# Nanobody mutations against a DUF1488 domain-containing protein

The target is a DUF1488 domain-containing protein from Gammaproteobacteria: MEFEDAASWDDKFSGVKFAAKAAGKRYIFAVSRSALIDFFQTADTKEQAFLNFEENRSRFERLATRRVVEEKLPHDDGPIVITYLICIEYQL

The starting nanobody, numbered sequentially along its chain: QLQLVESGGGLVQAGGSMRLSCAASGTDDLFSMGWHRQAPGKQRELVAKIVRGFIWYDDSVKGRFTISRDNTKNTVYLQMNSLKVEDTAVYYCAAVIFTEILKRYWGQGTQVTVSS

A model of the two together, with the target as the first chain:
């Protein structure tokens, strides 16, 4: 999968969204703020959530790839959510 | 507009050393800087990066490569020691700016070729 260079905060979701393309399809992923904060046990701020994402971006990209490939998730059924429990299940 | 200029690539024999440089211009508020590489027929992979004070290395380069940053010149370096043929790749500088979003920018790439 080819990951896009931008990642943004979604206020409605309260988390970090990022995207990738594969085989002409675009996938949107959303990492919850609770996953970014609670999984890494850091201060609960938006800036710290972005730091945690950026420090671990390659791990999130690998997890996102596994979810698409293993679960055969659709590309146009809304964002693929990465929660705290998903991070545990996939051994982030 | 952020611009990244890489230098220092070339041809080197296995076991040798090489230092890559990447100068950023157009901003002085970089969230992270780092190096990726793309070998022929492979996807681009992260080699090393600095996020504020946090440093990360891929396992394949730990102990051989050192990333460092000169904040006065807004420049990141990759010191590559004990080079192997499998280190042959195009090396890309990457920098991330955080304003309203995280945005990653890429340099043009510099070829590193390790011959046996």
């Amino acid at each position: 999968m080819e990951f896009e260079d931008a990642a943004s905060w979604d206020d409605k979701f309260s988390g970090v969204k990022f995207a990738a393309k594969a085989a002409g399809k675009r996938y949107i992923f959303a990492v919850s703020r609770s996953a970014l904060i609670d999984f890494f046990q850091t201060a609960d701020t938006k800036e710290q959530a972005f730091l945690n994402f950026e420090e671990n971006r390659s791990r999130f990209e690998r997890l996102a790839t596994r979810r698409v490939v293993e679960e055969k998730l659709p590309h146009d059924d809304g964002p693929i959510v990465i929660t705290y429990l998903i991070c545990i299940e996939y051994q982030l | 507009q952020l611009q990244l200029v890489e230098s220092g690539g070339g041809l080197v024999q296995a076991g040798g050393s090489m230092r890559l440089s990447c100068a950023a211009s157009g901003t002085d508020d970089l969230f992270s800087m780092g190096w990726h590489r793309q070998a022929p027929g492979k996807q681009r992979e992260l080699v090393a990066k600095i996020v504020r004070g946090f440093i990360w290395y891929d396992d394949s380069v730990k102990g051989r490569f050192t990333i460092s940053r000169d904040n006065t010149k807004n420049t990141v370096y990759l010191q590559m020691n004990s080079l192997k043929v499998e280190d042959t790749a195009v090396y890309y500088c990457a920098a991330v700016i955080f304003t309203e979003i995280l945005k990653r920018y890429w340099g043009q790439g510099t070829q590193v070729t390790v011959s046996s």

The structures and binding effects described here, however plausible, are computed and not measured.

## Val51Leu + Val96Ile + Ile101Tyr

Against the starting design, our first template, Val51Leu + Val96Ile + Ile101Tyr is predicted to bind far more weakly. In the template, both binder valines lie against target Glu54, Val51 also meets target Glu55, and binder Ile101 rests on target Ser8. With all three enlarged, the nanobody cannot be placed reliably. Crowding is plausible, but this trial cannot say where.

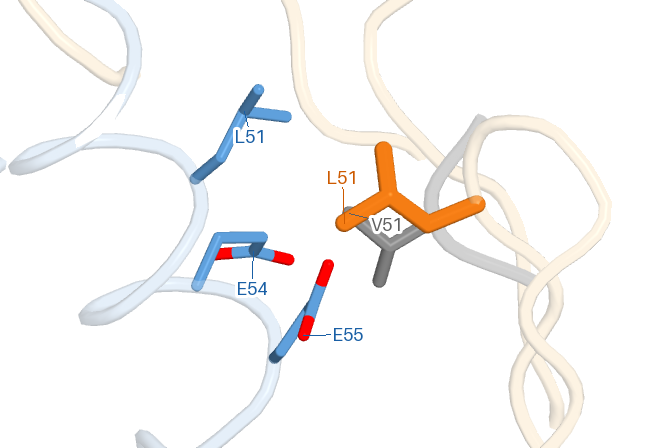
Val51Leu laid onto the template's pose, with the old side chain gray, the new one orange and target Leu51, Glu54 and Glu55 blue. Throughout, dashed lines are the polar contacts of just the one model drawn; the description keeps to bonds found in a majority of the models.

## Val96Ile

After Val96Ile alone, the binder is predicted to hold the target far more loosely than the template does. This CDR3 valine sits against target Glu54, and one extra carbon is enough to leave the binding mode uncertain. There may be little room beside that glutamate, which binder Ser32 and Lys49 also engage.

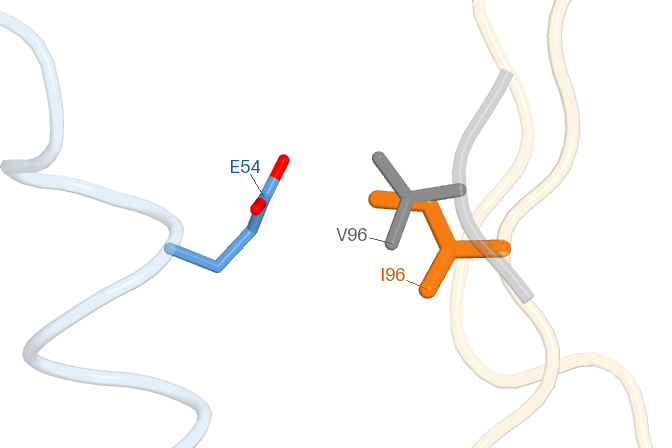
Val96Ile beside target Glu54.

## Phe54Arg

Within the binder, Phe54Arg increases the predicted affinity. The CDR2 phenylalanine lies against Glu55 on a target helix but offers nothing to its charge. Arginine keeps that contact and adds a salt bridge, the likely source of the gain, while binder Arg52 settles against target Leu51. This variant becomes the template.

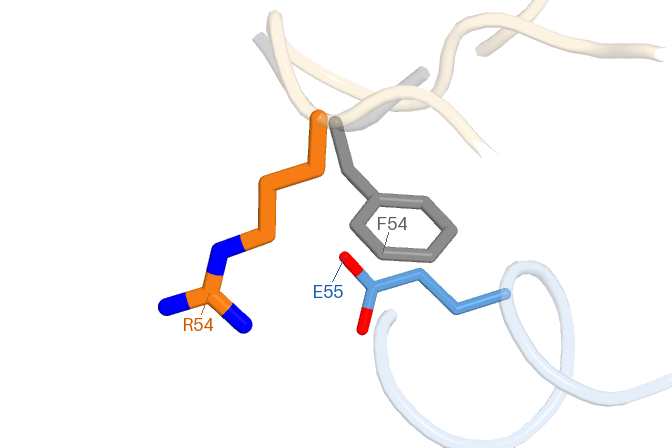
Phe54Arg beside target Glu55.

## Val51Pro

For the binder carrying Val51Pro, the modelled association is strongly disfavored relative to the template. Valine touches target Glu54 and Glu55, whereas the proline variant has no dependable placement. Proline restricts the backbone and lacks an amide hydrogen, so it may distort the stretch of CDR2 that presents binder Lys49 and Arg54.

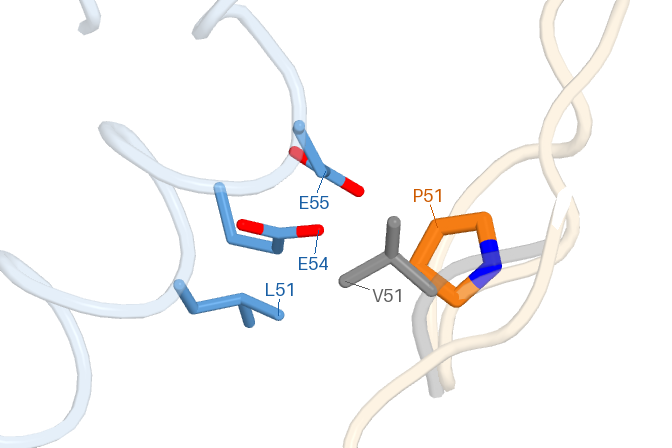
Val51Pro laid onto the template's pose, with target Leu51, Glu54 and Glu55.

## Phe98Leu

Take Phe98Leu next: it is predicted to help binding. Both side chains reach from CDR3 to target Phe50, so this hydrophobic contact does not need a second ring. Binder Leu102 also gains contact with target Glu54, and binder Lys103 rests against target Ala6, suggesting that the smaller leucine lets the loop seat better. The template now carries Arg54 and Leu98.

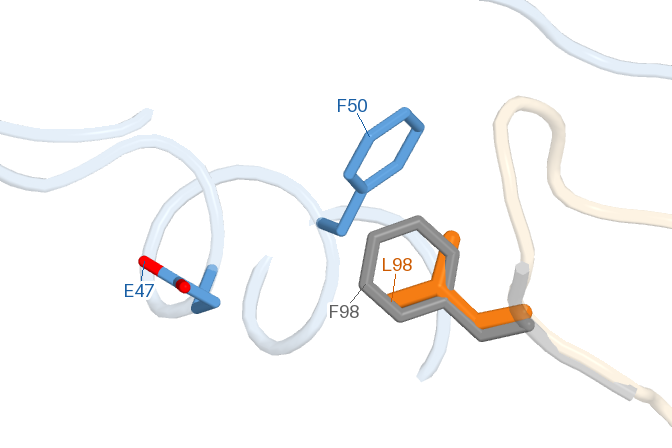
Phe98Leu with target Glu47 and Phe50.

## Val96Ala

Val96Ala in this template is expected to lower affinity sharply. Alanine lacks the two methyl groups with which valine reaches toward target Glu54, and no convincing complex emerges. Lost packing is a reasonable guess, at least with the present neighbors. Valine stays in the template.

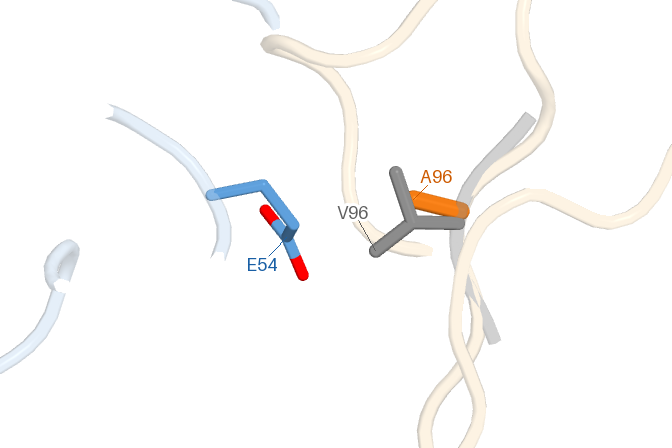
Val96Ala laid onto the template's pose, with target Glu54.

## Arg54Lys

Set against the template, Arg54Lys is about equivalent in predicted binding. Lysine keeps the salt bridge to target Glu55, though it gives up arginine's packing there, and binder Lys103 picks up a contact with target Asp5. The positive charge seems to matter more than the group that carries it. The template keeps arginine.

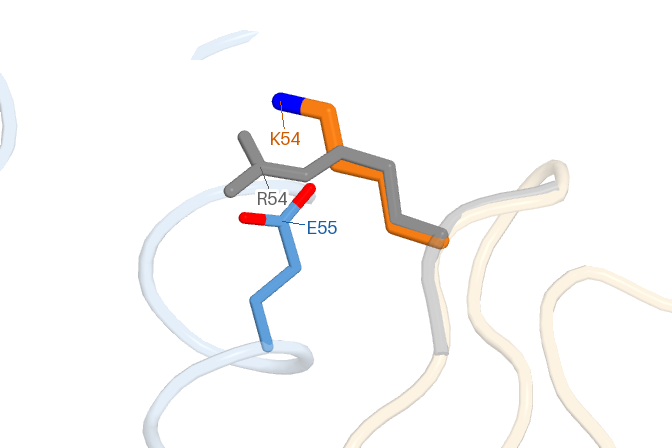
Arg54Lys beside target Glu55.

## Val51Trp + Val96Tyr + Leu102Phe

After Val51Trp + Val96Tyr + Leu102Phe, the binder's computed hold on the target is far looser than the template's. The two valines border target Glu54, while binder Leu102 nestles among target Ala7, Phe50, Phe53 and Glu54. With three aromatic rings in their place, no trustworthy arrangement is found. They probably overfill the interface, though their effects cannot be separated.

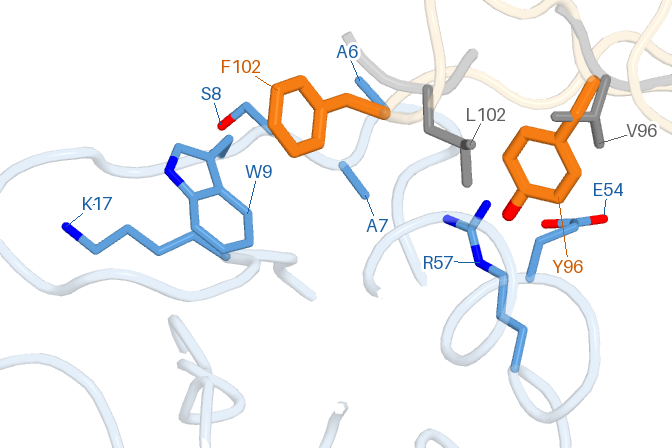
Leu102Phe and Val96Tyr laid onto the template's pose, with target residues including Ala7, Trp9, Glu54 and Arg57.

## Leu102Val

Leu102Val greatly decreases the binder's predicted affinity. The main-chain hydrogen bond to target Ala7 survives, as does contact with target Phe50, but the packing against target Ala7, Phe53 and Glu54 is gone. Leucine spans the space between a target strand and a helix, and valine appears too short to fill it.

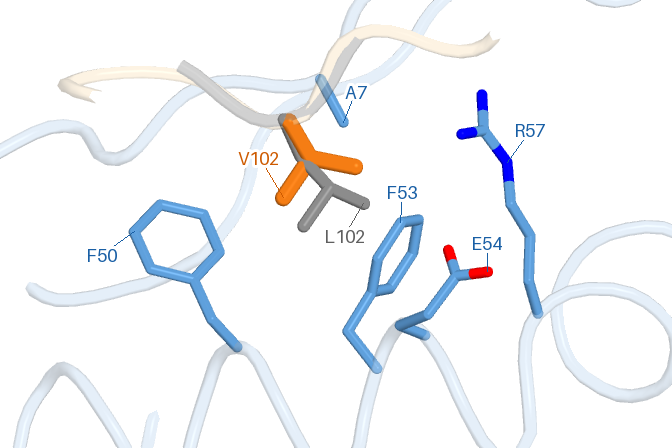
Leu102Val with target Ala7, Phe50, Phe53, Glu54 and Arg57.

## Ile97Thr

With Ile97Thr, association is predicted to be heavily disfavored relative to the template. Binder Ile97 makes no lasting contact with the target, and the variant cannot be positioned with any certainty, so the contacts do not explain this result. A smaller, polar side chain might undermine the nanobody's own support for CDR3.

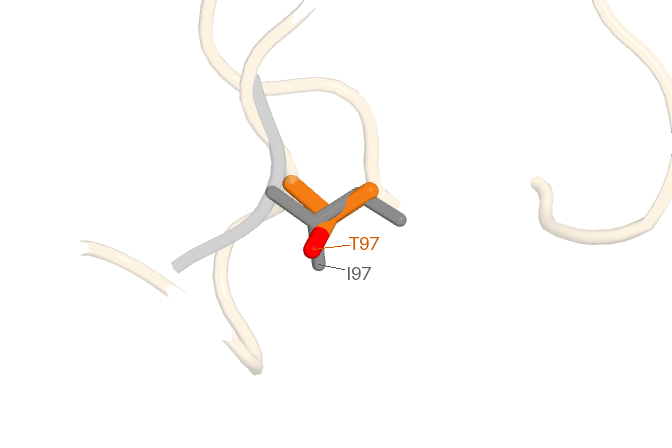
Ile97Thr laid onto the template's pose, with no target residue near enough to draw.

## Val51Leu

Now consider Val51Leu on its own: it is predicted to hurt binding. The new leucine still meets target Glu54 and Glu55 and even reaches the target's own Leu51, so no lost contact accounts for the decline. Perhaps the longer side chain fits with some strain, and touching more of the target does not compensate.

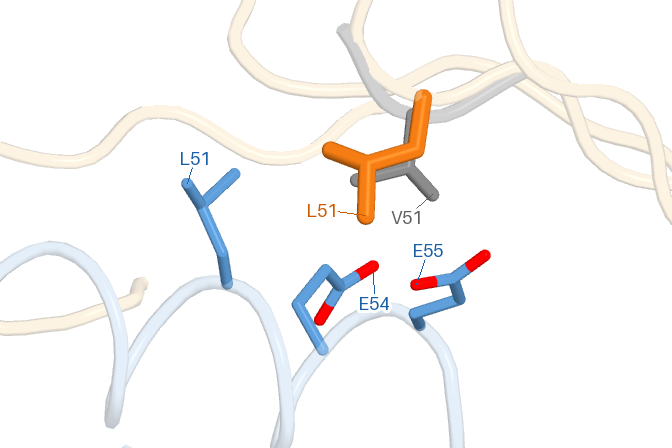
Binder Val51Leu with target Leu51, Glu54 and Glu55.

## Leu98Val

Leu98Val in the binder is expected to lower affinity. Valine still touches target Phe50, but binder Leu102 loses the contact with target Glu54 that arrived with Leu98. Leucine does better here than either phenylalanine or valine, which suggests that its intermediate size and shape best position the rest of the loop.

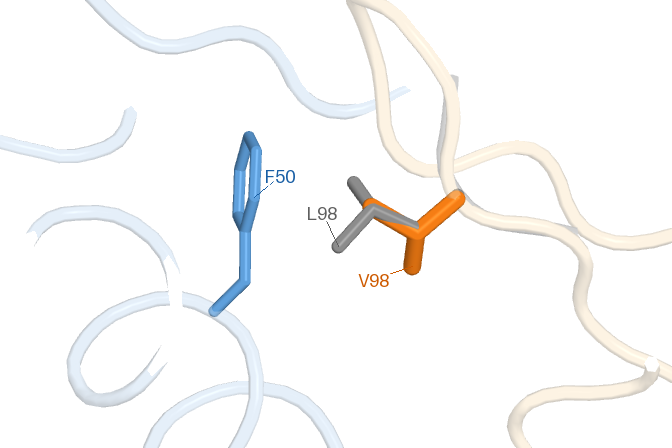
Leu98Val beside target Phe50.

## Arg104Tyr

Compared with the template, Arg104Tyr is far weaker in predicted binding. This CDR3 arginine lies against target Asp5, shares a main-chain hydrogen bond with it and forms salt bridges to target Asp5 and Glu61, although it sits near the like charge of target Arg57. Tyrosine still touches Asp5 but loses that bond and both bridges, and instead contacts and hydrogen-bonds to target Glu54.

Elsewhere, binder Ser32 and Val96 lose their packing against target Glu54, and binder Lys103 leaves target Ala6. The ring seems to shift the interface. A new salt bridge from binder Arg52 to target Glu47 and new packing of binder Trp106 against target Asp5 do not make up for it.

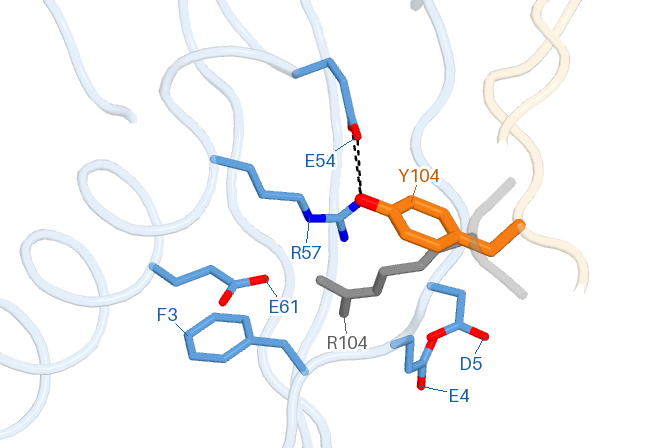
Arg104Tyr with target residues including Asp5, Glu54, Arg57 and Glu61.

## Trp56Val

After Trp56Val, the binder is predicted to grip the target more tightly than the template does. The CDR2 tryptophan has no persistent target contact, whereas valine rests against target Glu55. Three contacts lapse: binder Val51 with target Glu55, binder Leu102 with target Glu54, and binder Lys103 with target Ala6. The contacts therefore explain the gain poorly, although shedding a bulky ring may ease the approach to the helix. Val56 joins the template.

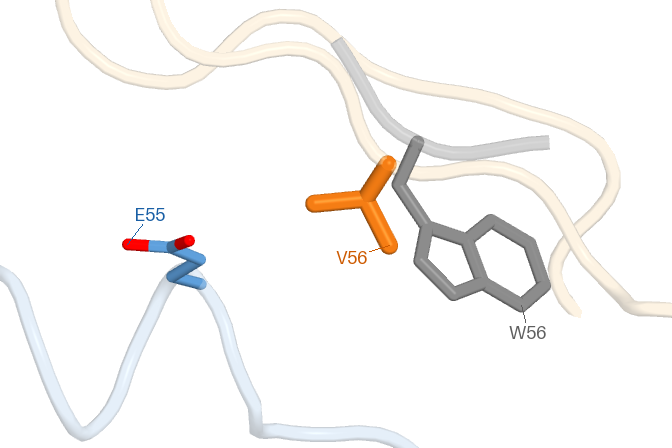
Trp56Val beside target Glu55.

## Val96Ala + Lys103Arg + Arg104Thr

Together, Val96Ala + Lys103Arg + Arg104Thr increase the binder's computed affinity. Binder Ala96 only grazes target Glu54, and Arg103, like the lysine before it, just brushes target Asp5 and Ala6. Binder Thr104 gives up arginine's packing and salt bridges but keeps the main-chain bond to Asp5, and it removes the positive charge near target Arg57. Binder Leu102 regains contact with target Glu54.

Relief of repulsion may contribute, but no single mutation can take the credit. Val96Ala alone is very damaging in an earlier template, so its effect apparently depends on its surroundings. All three mutations pass into the template.

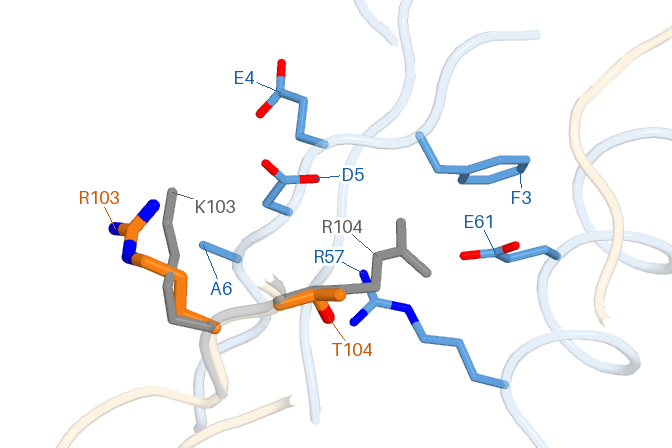
Arg104Thr and Lys103Arg with target residues including Asp5, Ala6, Arg57 and Glu61.

## Leu102His

For the binder carrying Leu102His, predicted association is much less favorable than for the template. Leucine bonds through its backbone to target Ala7 and fills the space among target Ala7, Phe50, Phe53 and Glu54. With histidine, the complex has no well-defined geometry. A flat, polar ring is probably a poor match for this largely hydrophobic site.

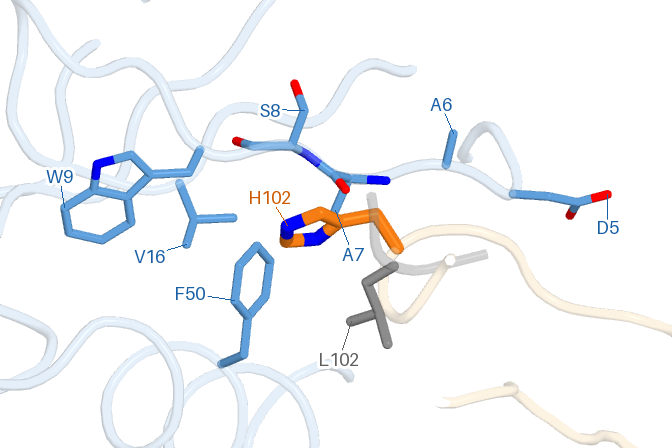
Leu102His laid onto the template's pose, with target residues including Ala7, Trp9, Val16 and Phe50.

## Arg54Tyr + Ile101Asn + Leu102Val

Turn to Arg54Tyr + Ile101Asn + Leu102Val, which is predicted to hurt binding badly. The mutations remove the charge that pairs with target Glu55, make the residue beside target Ser8 polar and shorten the side chain that reaches target Phe53. The new contacts are too uncertain to read. Leu102Val is very costly by itself in an earlier template and may suffice here, leaving the share of the other two unknown.

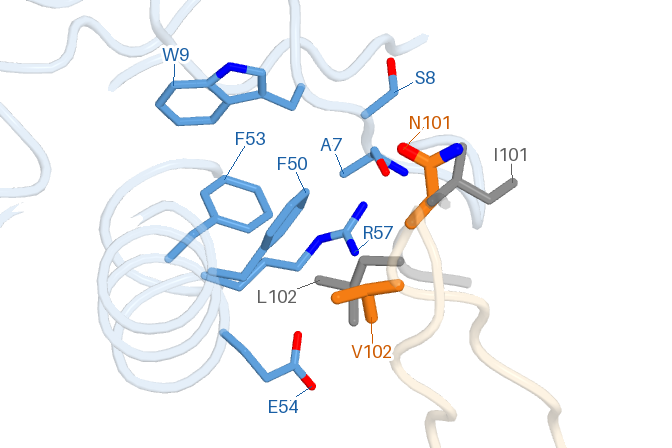
Leu102Val and Ile101Asn laid onto the template's pose, with target residues including Ala7, Ser8, Phe50 and Phe53.

## Phe54Arg + Trp56Val + Val96Ala + Phe98Leu + Lys103Arg + Arg104Thr

The best design overall carries these six mutations. It is predicted to bind far better than the starting nanobody, and its interface is modelled with confidence.

Its sequence: QLQLVESGGGLVQAGGSMRLSCAASGTDDLFSMGWHRQAPGKQRELVAKIVRGRIVYDDSVKGRFTISRDNTKNTVYLQMNSLKVEDTAVYYCAAAILTEILRTYWGQGTQVTVSS

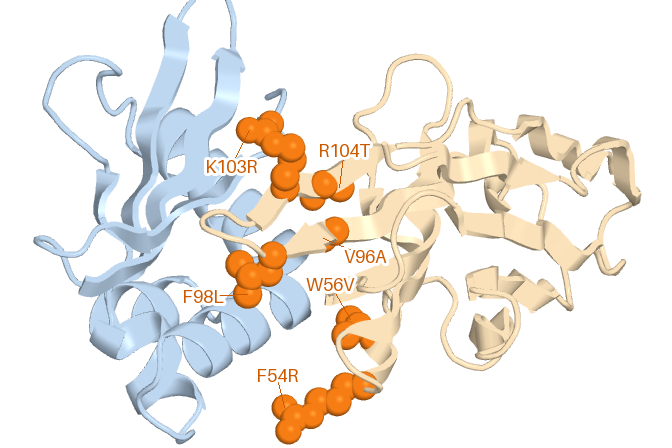
The whole final complex, with the target pale blue, the binder pale orange and the side chains that differ from the start as orange spheres.

## What this target wants from a binder

Along the target helix, the predictions favor polar and positive partners for two glutamates. Binder Ser32 and Lys49 engage target Glu54, with binder Phe31 covering target Phe50 and Leu51, though none of these three is varied. Target Glu55 is best served by arginine or lysine at binder position 54. Compact valines suit binder positions 51 and 56, and leucine at 98 suits target Phe50.

Along the target's N-terminal segment, the predictions favor a CDR3 that pairs backbone to backbone, binder 102 with target Ala7 and binder 104 with target Asp5. Position 102 wants leucine, long and hydrophobic enough to reach target Phe50 and Phe53. Position 104 can do without salt bridges, since a small, neutral threonine serves well alongside Ala96 and Arg103.

In the binder, the predictions argue against added bulk at 51 or 96, proline at 51, threonine at 97, valine at 98, valine or histidine at 102, and tyrosine at 104. Alanine at 96 appears in a favored design only together with the changes at 103 and 104, in a template bearing Val56, so those residues are best carried as a set.